Interviewer: The starting design is a 93-residue minibinder: FEEFYQLFSKLFWQIYYLMYGIEENVEEEEDWEEYDELFKRWVKALREYDKLMRMGSEDVFDELDELAEEWEEIVEKLKKLLVRVLIHKAANQ

Its target is a bacterial adenylyl-sulfate kinase: MSDHPSPITHHHPALAIWLTGLPASGKSTIAAALKPKLEALGCTVEVLESDAVRRLLTPTPTYSEQERDLFYRALAFMGARLVAHGVTVIFDATATKRAYRDCARSLIPKFIEVAIECPLELAIQRDYKGTYQRGQRGETSTVPGLQSPYEPPLNPEVRVDTRKVEADAGARMIMQVVKDITL

Modelled complex:
């Protein structure tokens, strides 16, 4: 547990939810469905989406392992500080190594890791950002599941198979766990 | 805009390392309280940064300069707080 005081916000204790899964697996769609459900529960919510944060943290990216490690350590730190201040955080980030997600878990007492399950072939078909297409043409060297191994969570609190469930149903599955650990 | 991305990235990492150092060493309630206020101030400044950079217009360059001054002031206050935190920690030994 954090050793310093958090502000009390709105009727519901703050927590972190890490959505992990391959690019184009449905993470952002589930995050978008999840945020208003958390707000209806009384949470103040911030979404930390790794692609949006990269322009501030690494404006001249090298994509090295060292840069990626530092990026995810900073992301975990920021999420932990936000939770300590009563802000519920959704991490919308593949974060290919378990160590990156485990870092945030170690800092945040109420932490839910959600495995967004989608076969690589289907994620490639869904490639609305062009991530896999650029990786297949060699325009990037670090696409998870293509050039970089993705390490799925070993013991996620929630598994969402996006072949079987729509984003709203996936968000409801996550909300059940939120209620279980915060009541 | 590229110059502002580089400037604010530099300021972000300065603030990050200062906050990390404070958290590793802080023991006094008053120092925690100032740290929390500086963190809240910085979160507000981060939201303003995001707003201005999304506008994508040279019309906001004066506002970005003023915002950089705000981030620099936060850096200076965090530096002073870190020094005080370390003094308090040594006194508690």
């Amino acid at each position: 547990m954090s050793d310093h005081p958090s502000p009390i916000t709105h009727h519901h204790p703050a927590l972190a939810i890490w959505l992990t899964g391959l690019p184009a697996s449905g993470k952002s769609t589930i995050a978008a469905a999840l945020k208003p459900k958390l707000e209806a529960l009384g949470c103040t919510v911030e979404v930390l989406e790794s692609d949006a944060v990269r322009r501030l943290l690494t404006p001249t990216p090298t994509y090295s392992e060292q840069e990626r490690d530092l990026f995810y350590r900073a992301l975990a730190f920021m999420g932990a500080r936000l939770v300590a201040h009563g802000v519920t955080v959704i991490f919308d980030a593949t974060a290919t190594k378990r160590a990156y997600r485990d870092c945030a878990r170690s800092l945040i007492p109420k932490f839910i890791e959600v495995a967004i399950e989608c076969p690589l072939e289907l994620a490639i078909q869904r490639d609305y950002k062009g991530t896999y297409q650029r990786g297949q043409r060699g325009e990037t060297s670090t696409v998870p599941g293509l050039q970089s191994p993705y390490e799925p969570p070993l013991n996620p609190e929630v598994r969402v198979d996006t072949r079987k469930v729509e984003a709203d149903a996936g968000a409801r599955m996550i909300m059940q766990v939120v209620k279980d650990i915060t009541l | 805009f590229e110059e502002f991305y580089q400037l604010f990235s530099k300021l972000f990492w300065q603030i990050y390392y200062l906050m990390y150092g404070i958290e590793e060493n802080v023991e006094e309630e008053e120092d925690w309280e100032e740290y929390d206020e500086l963190f809240k101030r910085w979160v507000k400044a981060l939201r303003e940064y995001d707003k201005l950079m999304r506008m994508g217009s040279e019309d906001v360059f004066d506002e970005l300069d003023e915002l950089a001054e705000e981030w620099e002031e936060i850096v200076e206050k965090l530096k002073k707080l870190l020094v005080r935190v370390l003094i308090h920690k040594a006194a508690n030994q």

How does the binder sit?

Designer: Every structure and outcome here is computed, not measured. The binder's first helix lays Phe12, Trp13 and Tyr16 across a hydrophobic patch that includes the target's Leu56, Leu57, Ala74 and Phe77. Its second helix meets the target's Arg81, Leu82 and His85, and salt bridges reach target Arg81 and Glu46. Each mutation is made in the best design so far, the template, and judged against it.

Interviewer: What does Phe39Pro do in the second helix?

Designer: It is predicted to weaken binding greatly. Phe39 rests against the target's Arg81, Leu82 and His85, and with proline no reliable binding arrangement emerges. Proline lacks a backbone amide hydrogen, so it probably disrupts the helix.

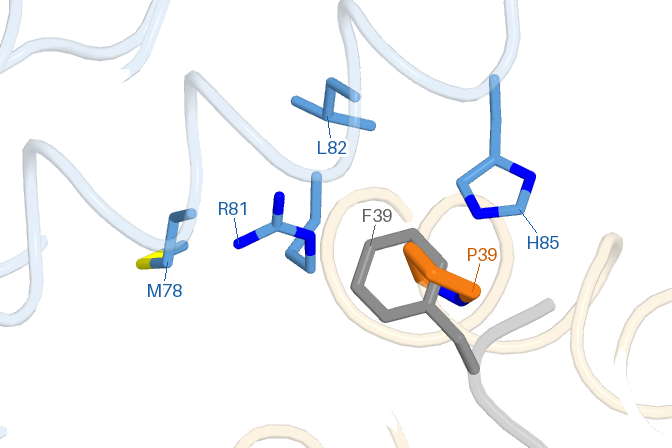
Phe39Pro, with the old side chain gray, the new one orange, and target Met78, Arg81, Leu82 and His85 blue. Here and below, any dashes link polar atoms that lie close in one sampled model; a bond that most other predictions lack is treated as absent in the text.

Interviewer: And Glu23Gln, in the first helix?

Designer: Predicted binding falls sharply. Glu23 touches target Phe77 and forms a salt bridge with target Arg81. Glutamine is similar in size but neutral, and the design cannot be placed with confidence, suggesting that the charge matters.

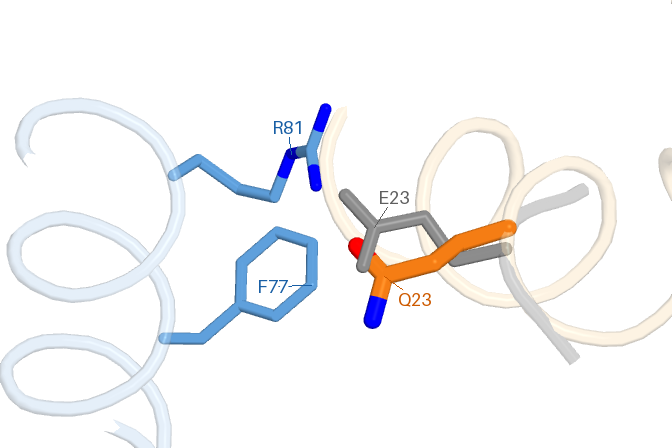
Glu23Gln beside target Phe77 and Arg81.

Interviewer: What about Leu46Phe, in the second helix?

Designer: This is predicted to weaken binding. Leucine only grazes target Leu56, whereas phenylalanine presses against it. That added contact doesn't explain the loss, though the rigid ring may fit awkwardly.

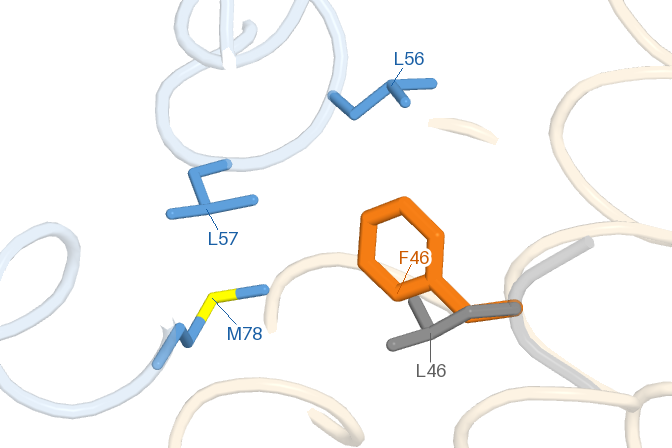
Leu46Phe with target Leu56, Leu57 and Met78.

Interviewer: How does Gln6Glu fare, early in the first helix?

Designer: Predicted binding is about the same. Glutamate keeps the hydrogen bond to target Thr60 but loses glutamine's contact with target Pro59, apparently at little cost. The template keeps Gln6.

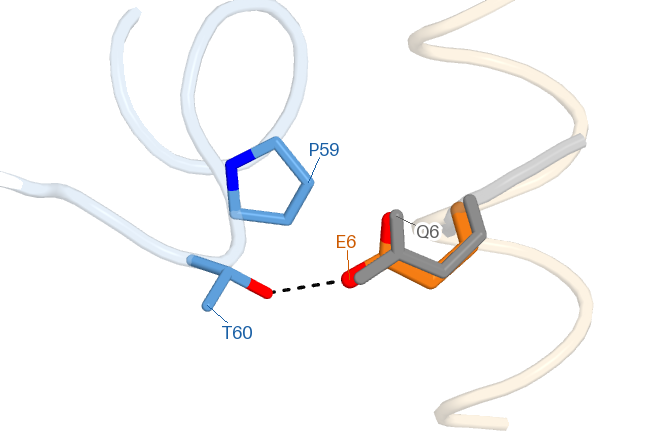
Gln6Glu near target Pro59 and Thr60.

Interviewer: What happens with Phe39Trp?

Designer: The design is predicted to bind far more weakly. No dependable placement remains, so the larger ring may be too bulky for phenylalanine's spot beside target Arg81, Leu82 and His85.

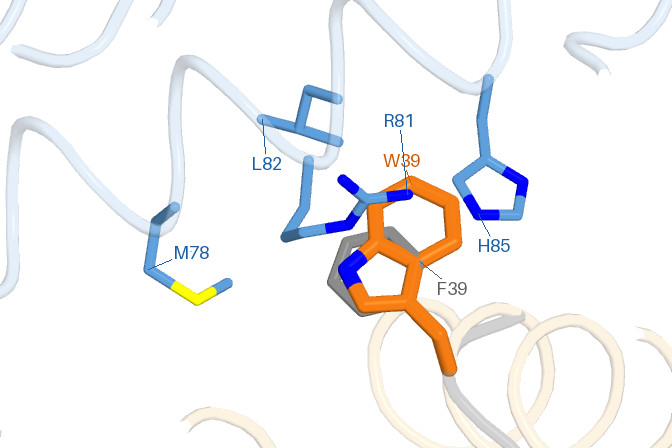
Phe39Trp laid onto the template's pose, with target Met78, Arg81, Leu82 and His85.

Interviewer: And Phe12Asp, in the first helix?

Designer: A large loss of binding is predicted. Phe12 nestles among target Leu56, Leu57, Ala74 and Met78, and with aspartate the binder's position becomes uncertain. Burying a short, charged group among nonpolar side chains is probably costly.

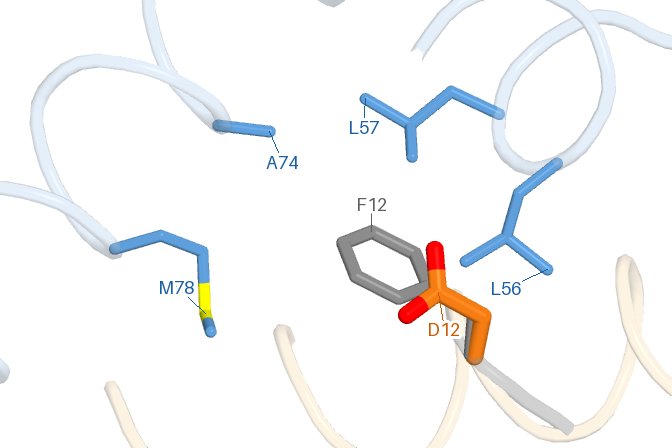
Phe12Asp laid onto the template's pose, with target Leu56, Leu57, Ala74 and Met78.

Interviewer: What does Tyr49Val do in the second helix?

Designer: It is predicted to weaken binding. Tyrosine reaches target Leu56, while valine makes no lasting contact. Binder Val43 gains contact with target Leu82, but binder Phe12 loses target Leu56 and Ala74, so Tyr49 may also help seat the first helix.

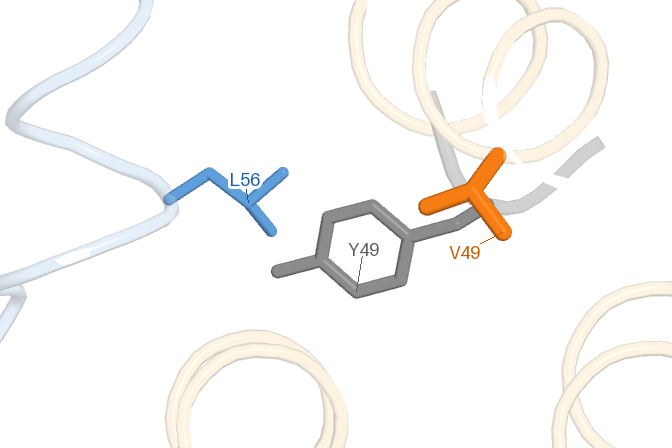
Tyr49Val beside target Leu56.

Interviewer: What about Tyr20Leu, in the first helix?

Designer: That is predicted to strengthen binding, and the design becomes the template. Both side chains lie against target Phe77, and binder Val43 now meets target Leu82. Leucine favors helices and may provide the hydrophobic contact with less bulk. The Val43 contact alone is no guarantee, since Tyr49Val gains it too.

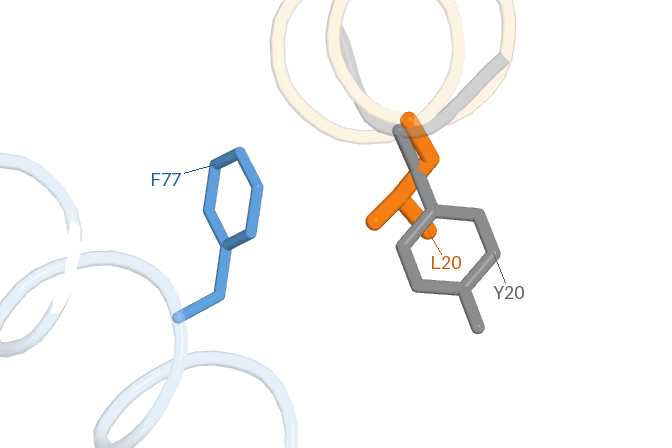
Tyr20Leu beside target Phe77.

Interviewer: How does Phe39Ser fare on that template?

Designer: Binding is predicted to strengthen, so Ser39 joins Leu20 in the template. The ring's contacts with target Met78, Arg81, Leu82 and His85 give way to hydrogen bonds with Arg81 and His85, and serine still rests against the histidine.

The binder also shifts. Its Trp42 and Val43 reach target Arg81, and its Lys40 backbone hydrogen-bonds to target His85. In exchange, binder Asp36 loses a hydrogen bond to that histidine, and binder Glu23 loses its packing against target Phe77 and Arg81 while keeping the salt bridge. A small polar residue plausibly lets the helix settle, without tryptophan's bulk or proline's backbone strain.

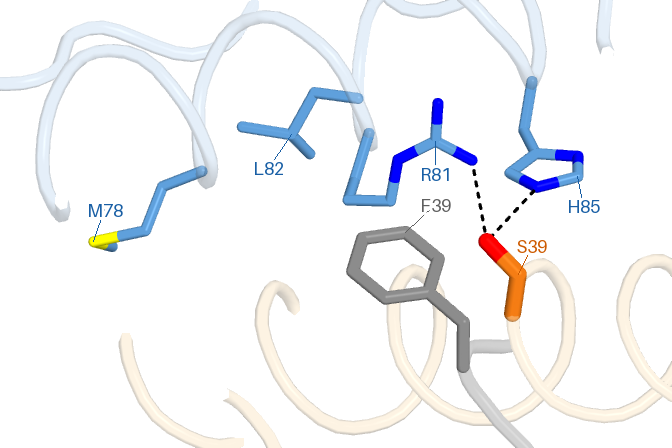
Phe39Ser with target Met78, Arg81, Leu82 and His85.

Interviewer: And Trp32Arg, in the second helix?

Designer: Predicted binding hardly changes, and Trp32 stays. Tryptophan touches Pro5 in a target loop, whereas arginine finds no consistent partner. Binder Arg47 gains packing against target Glu46 and loses its hydrogen bond to target Val45. The loop contact looks dispensable.

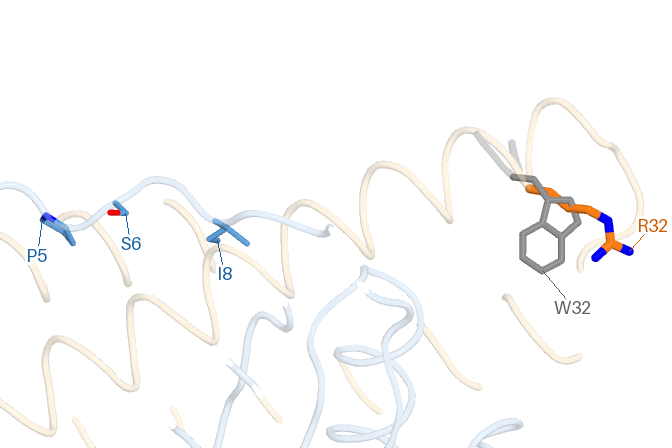
Trp32Arg near target Pro5, Ser6 and Ile8.

Interviewer: What comes of Tyr5Asp, in the first helix?

Designer: It leaves predicted binding about level. Tyrosine's hydrogen bond to target Arg55 becomes a salt bridge, with packing retained. Binder Met53 also reaches that arginine, and binder Trp71 meets target Leu56. The trade seems even, and the template keeps Tyr5.

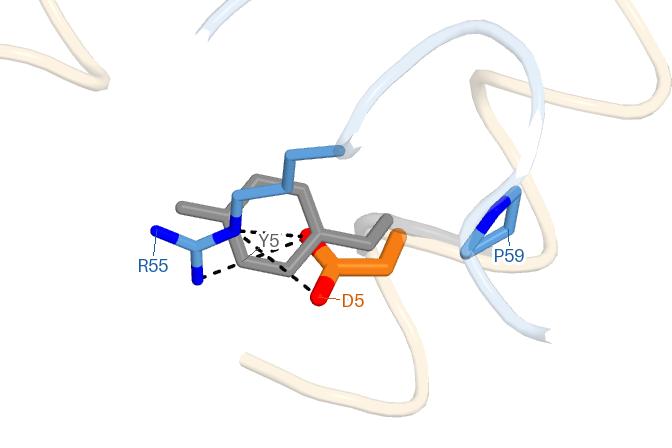
Tyr5Asp with target Arg55 and Pro59.

Interviewer: What about Phe12Tyr?

Designer: It is predicted to weaken binding severely. Only a hydroxyl is added to the ring lying among target Leu56, Leu57, Ala74 and Met78, yet no trustworthy complex results. Together with Phe12Asp, this suggests a snug site that tolerates polar groups poorly.

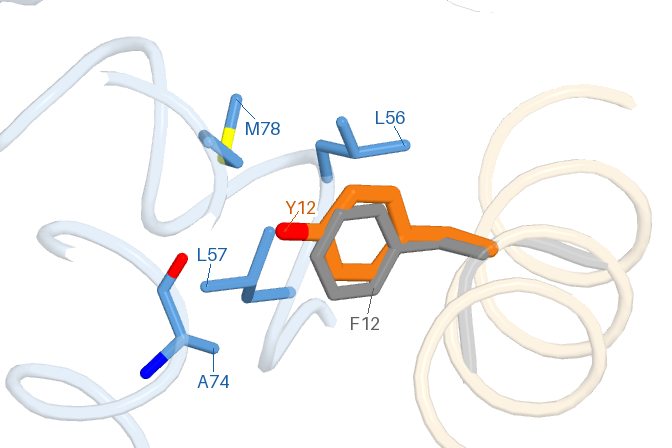
Phe12Tyr laid onto the template's pose, with target Leu56, Leu57, Ala74 and Met78.

Interviewer: How does Arg47Met do in the second helix?

Designer: No real change in binding is predicted, so Arg47 remains. Methionine gives up the salt bridge to target Glu46 and the hydrogen bond to the target's Val45 backbone, but still touches target Leu82 and Val87. Those polar links may add little because water competes for them.

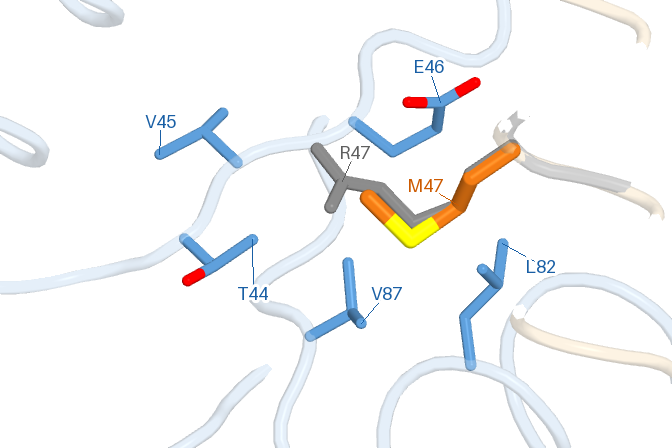
Arg47Met with target Thr44, Val45, Glu46, Leu82 and Val87.

Interviewer: And Phe8Ala, in the first helix?

Designer: The design is expected to bind about as well as the template, which keeps Phe8. Either residue only brushes target Leu56, so the ring probably contributes little there. New contacts from binder Met19 to target Arg81 and binder Trp71 to target Leu56 bring no evident advantage.

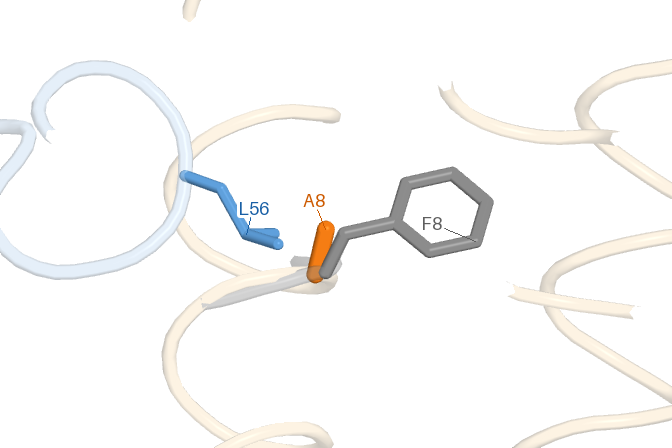
Phe8Ala near target Leu56.

Interviewer: What does Gln6His do?

Designer: Predicted binding holds steady, and Gln6 stays. Histidine keeps the contact with target Pro59 and loses the hydrogen bond to target Thr60, the reverse of glutamate. Neither interaction seems essential by itself.

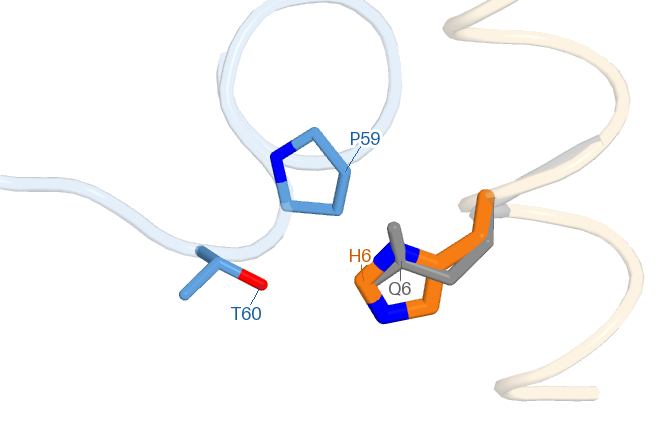
Gln6His near target Pro59 and Thr60.

Interviewer: What happens with Trp13Ser, in the first helix?

Designer: Much weaker binding is predicted. Tryptophan covers target Leu57, Leu70 and Ala74 and donates a hydrogen bond to that Leu57's backbone. Serine holds none of these contacts, and binder Arg47 loses its bond to target Val45. Serine is probably too short to replace either the ring's surface or its donor.

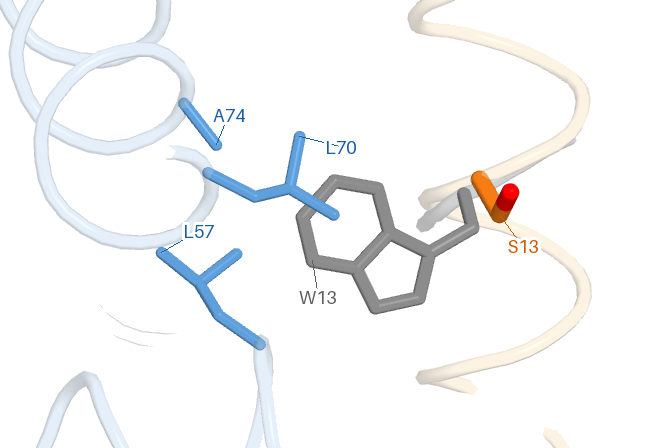
Trp13Ser with target Leu57, Leu70 and Ala74.

Interviewer: And Arg47Leu?

Designer: It makes little difference to predicted binding and isn't carried forward. Leucine leans on target Glu46 and Leu82, without arginine's polar links or its contact with target Val87. As with methionine, nonpolar contact appears sufficient.

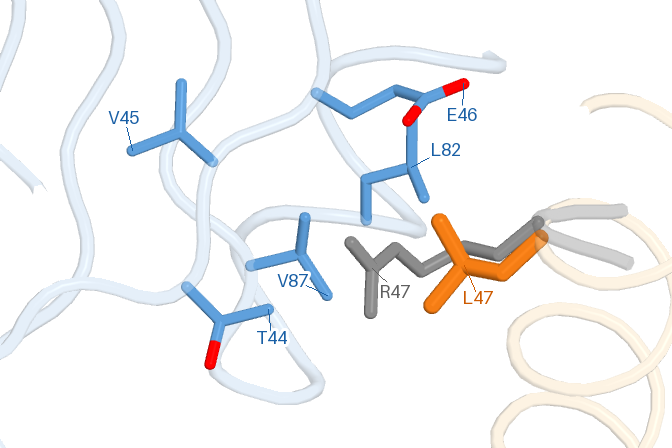
Arg47Leu with target Thr44, Val45, Glu46, Leu82 and Val87.

Interviewer: How does Asp50Phe fare in the second helix?

Designer: Binding is predicted to stay much the same, so the template keeps Asp50. Aspartate sits near target Glu46, another negative charge, whereas phenylalanine reaches target Leu48, Val53 and Met78. Binder Leu46 also meets target Leu82, and binder Arg54 forms a salt bridge with target Glu46. The contacts don't explain why this brings no gain.

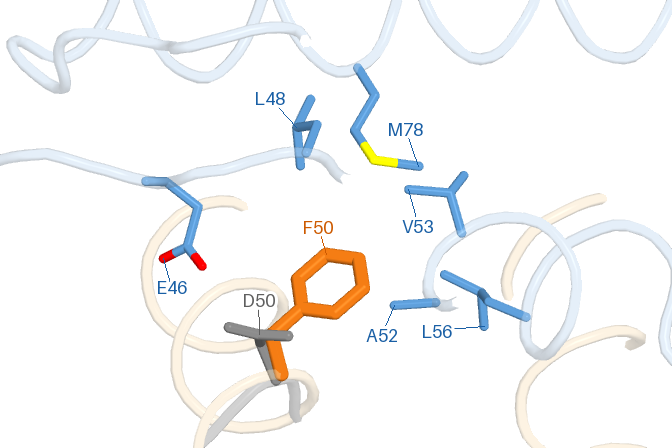
Asp50Phe with target Glu46, Leu48, Ala52, Val53, Leu56 and Met78.

Interviewer: Which design is best overall?

Designer: Tyr20Leu+Phe39Ser, which is predicted to bind far more strongly than the starting design: FEEFYQLFSKLFWQIYYLMLGIEENVEEEEDWEEYDELSKRWVKALREYDKLMRMGSEDVFDELDELAEEWEEIVEKLKKLLVRVLIHKAANQ

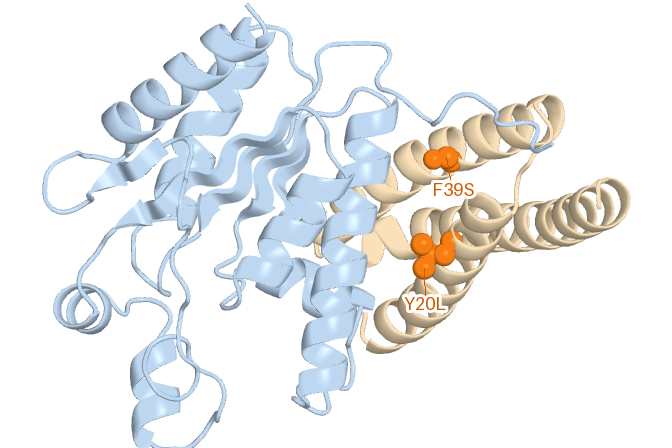
The whole final complex, with the target pale blue, the binder pale orange and the Tyr20Leu+Phe39Ser side chains as orange spheres.

Interviewer: What does this target want from a binder?

Designer: The predictions favor a hydrophobic center on the binder's first helix: phenylalanine at 12 among target Leu56, Leu57, Ala74 and Met78, and tryptophan at 13 for both packing and a hydrogen bond to the target's backbone. Farther along, they prefer leucine over tyrosine at 20, against target Phe77, and a negative charge at 23, facing target Arg81.

On the second helix, they favor a small hydrogen-bonding serine at 39 beside target Arg81 and His85, though it appears only together with binder Leu20. They also prefer leucine to phenylalanine at 46, and at 49 a side chain long enough to reach target Leu56, as tyrosine is.

Binder positions 5, 6, 8, 32, 47 and 50 tolerate the substitutions tried, and extra contacts there need not improve predicted binding. The changes to avoid are polar groups at 12, a small residue at 13 or 49, loss of the charge at 23, and proline or a bulkier ring at 39.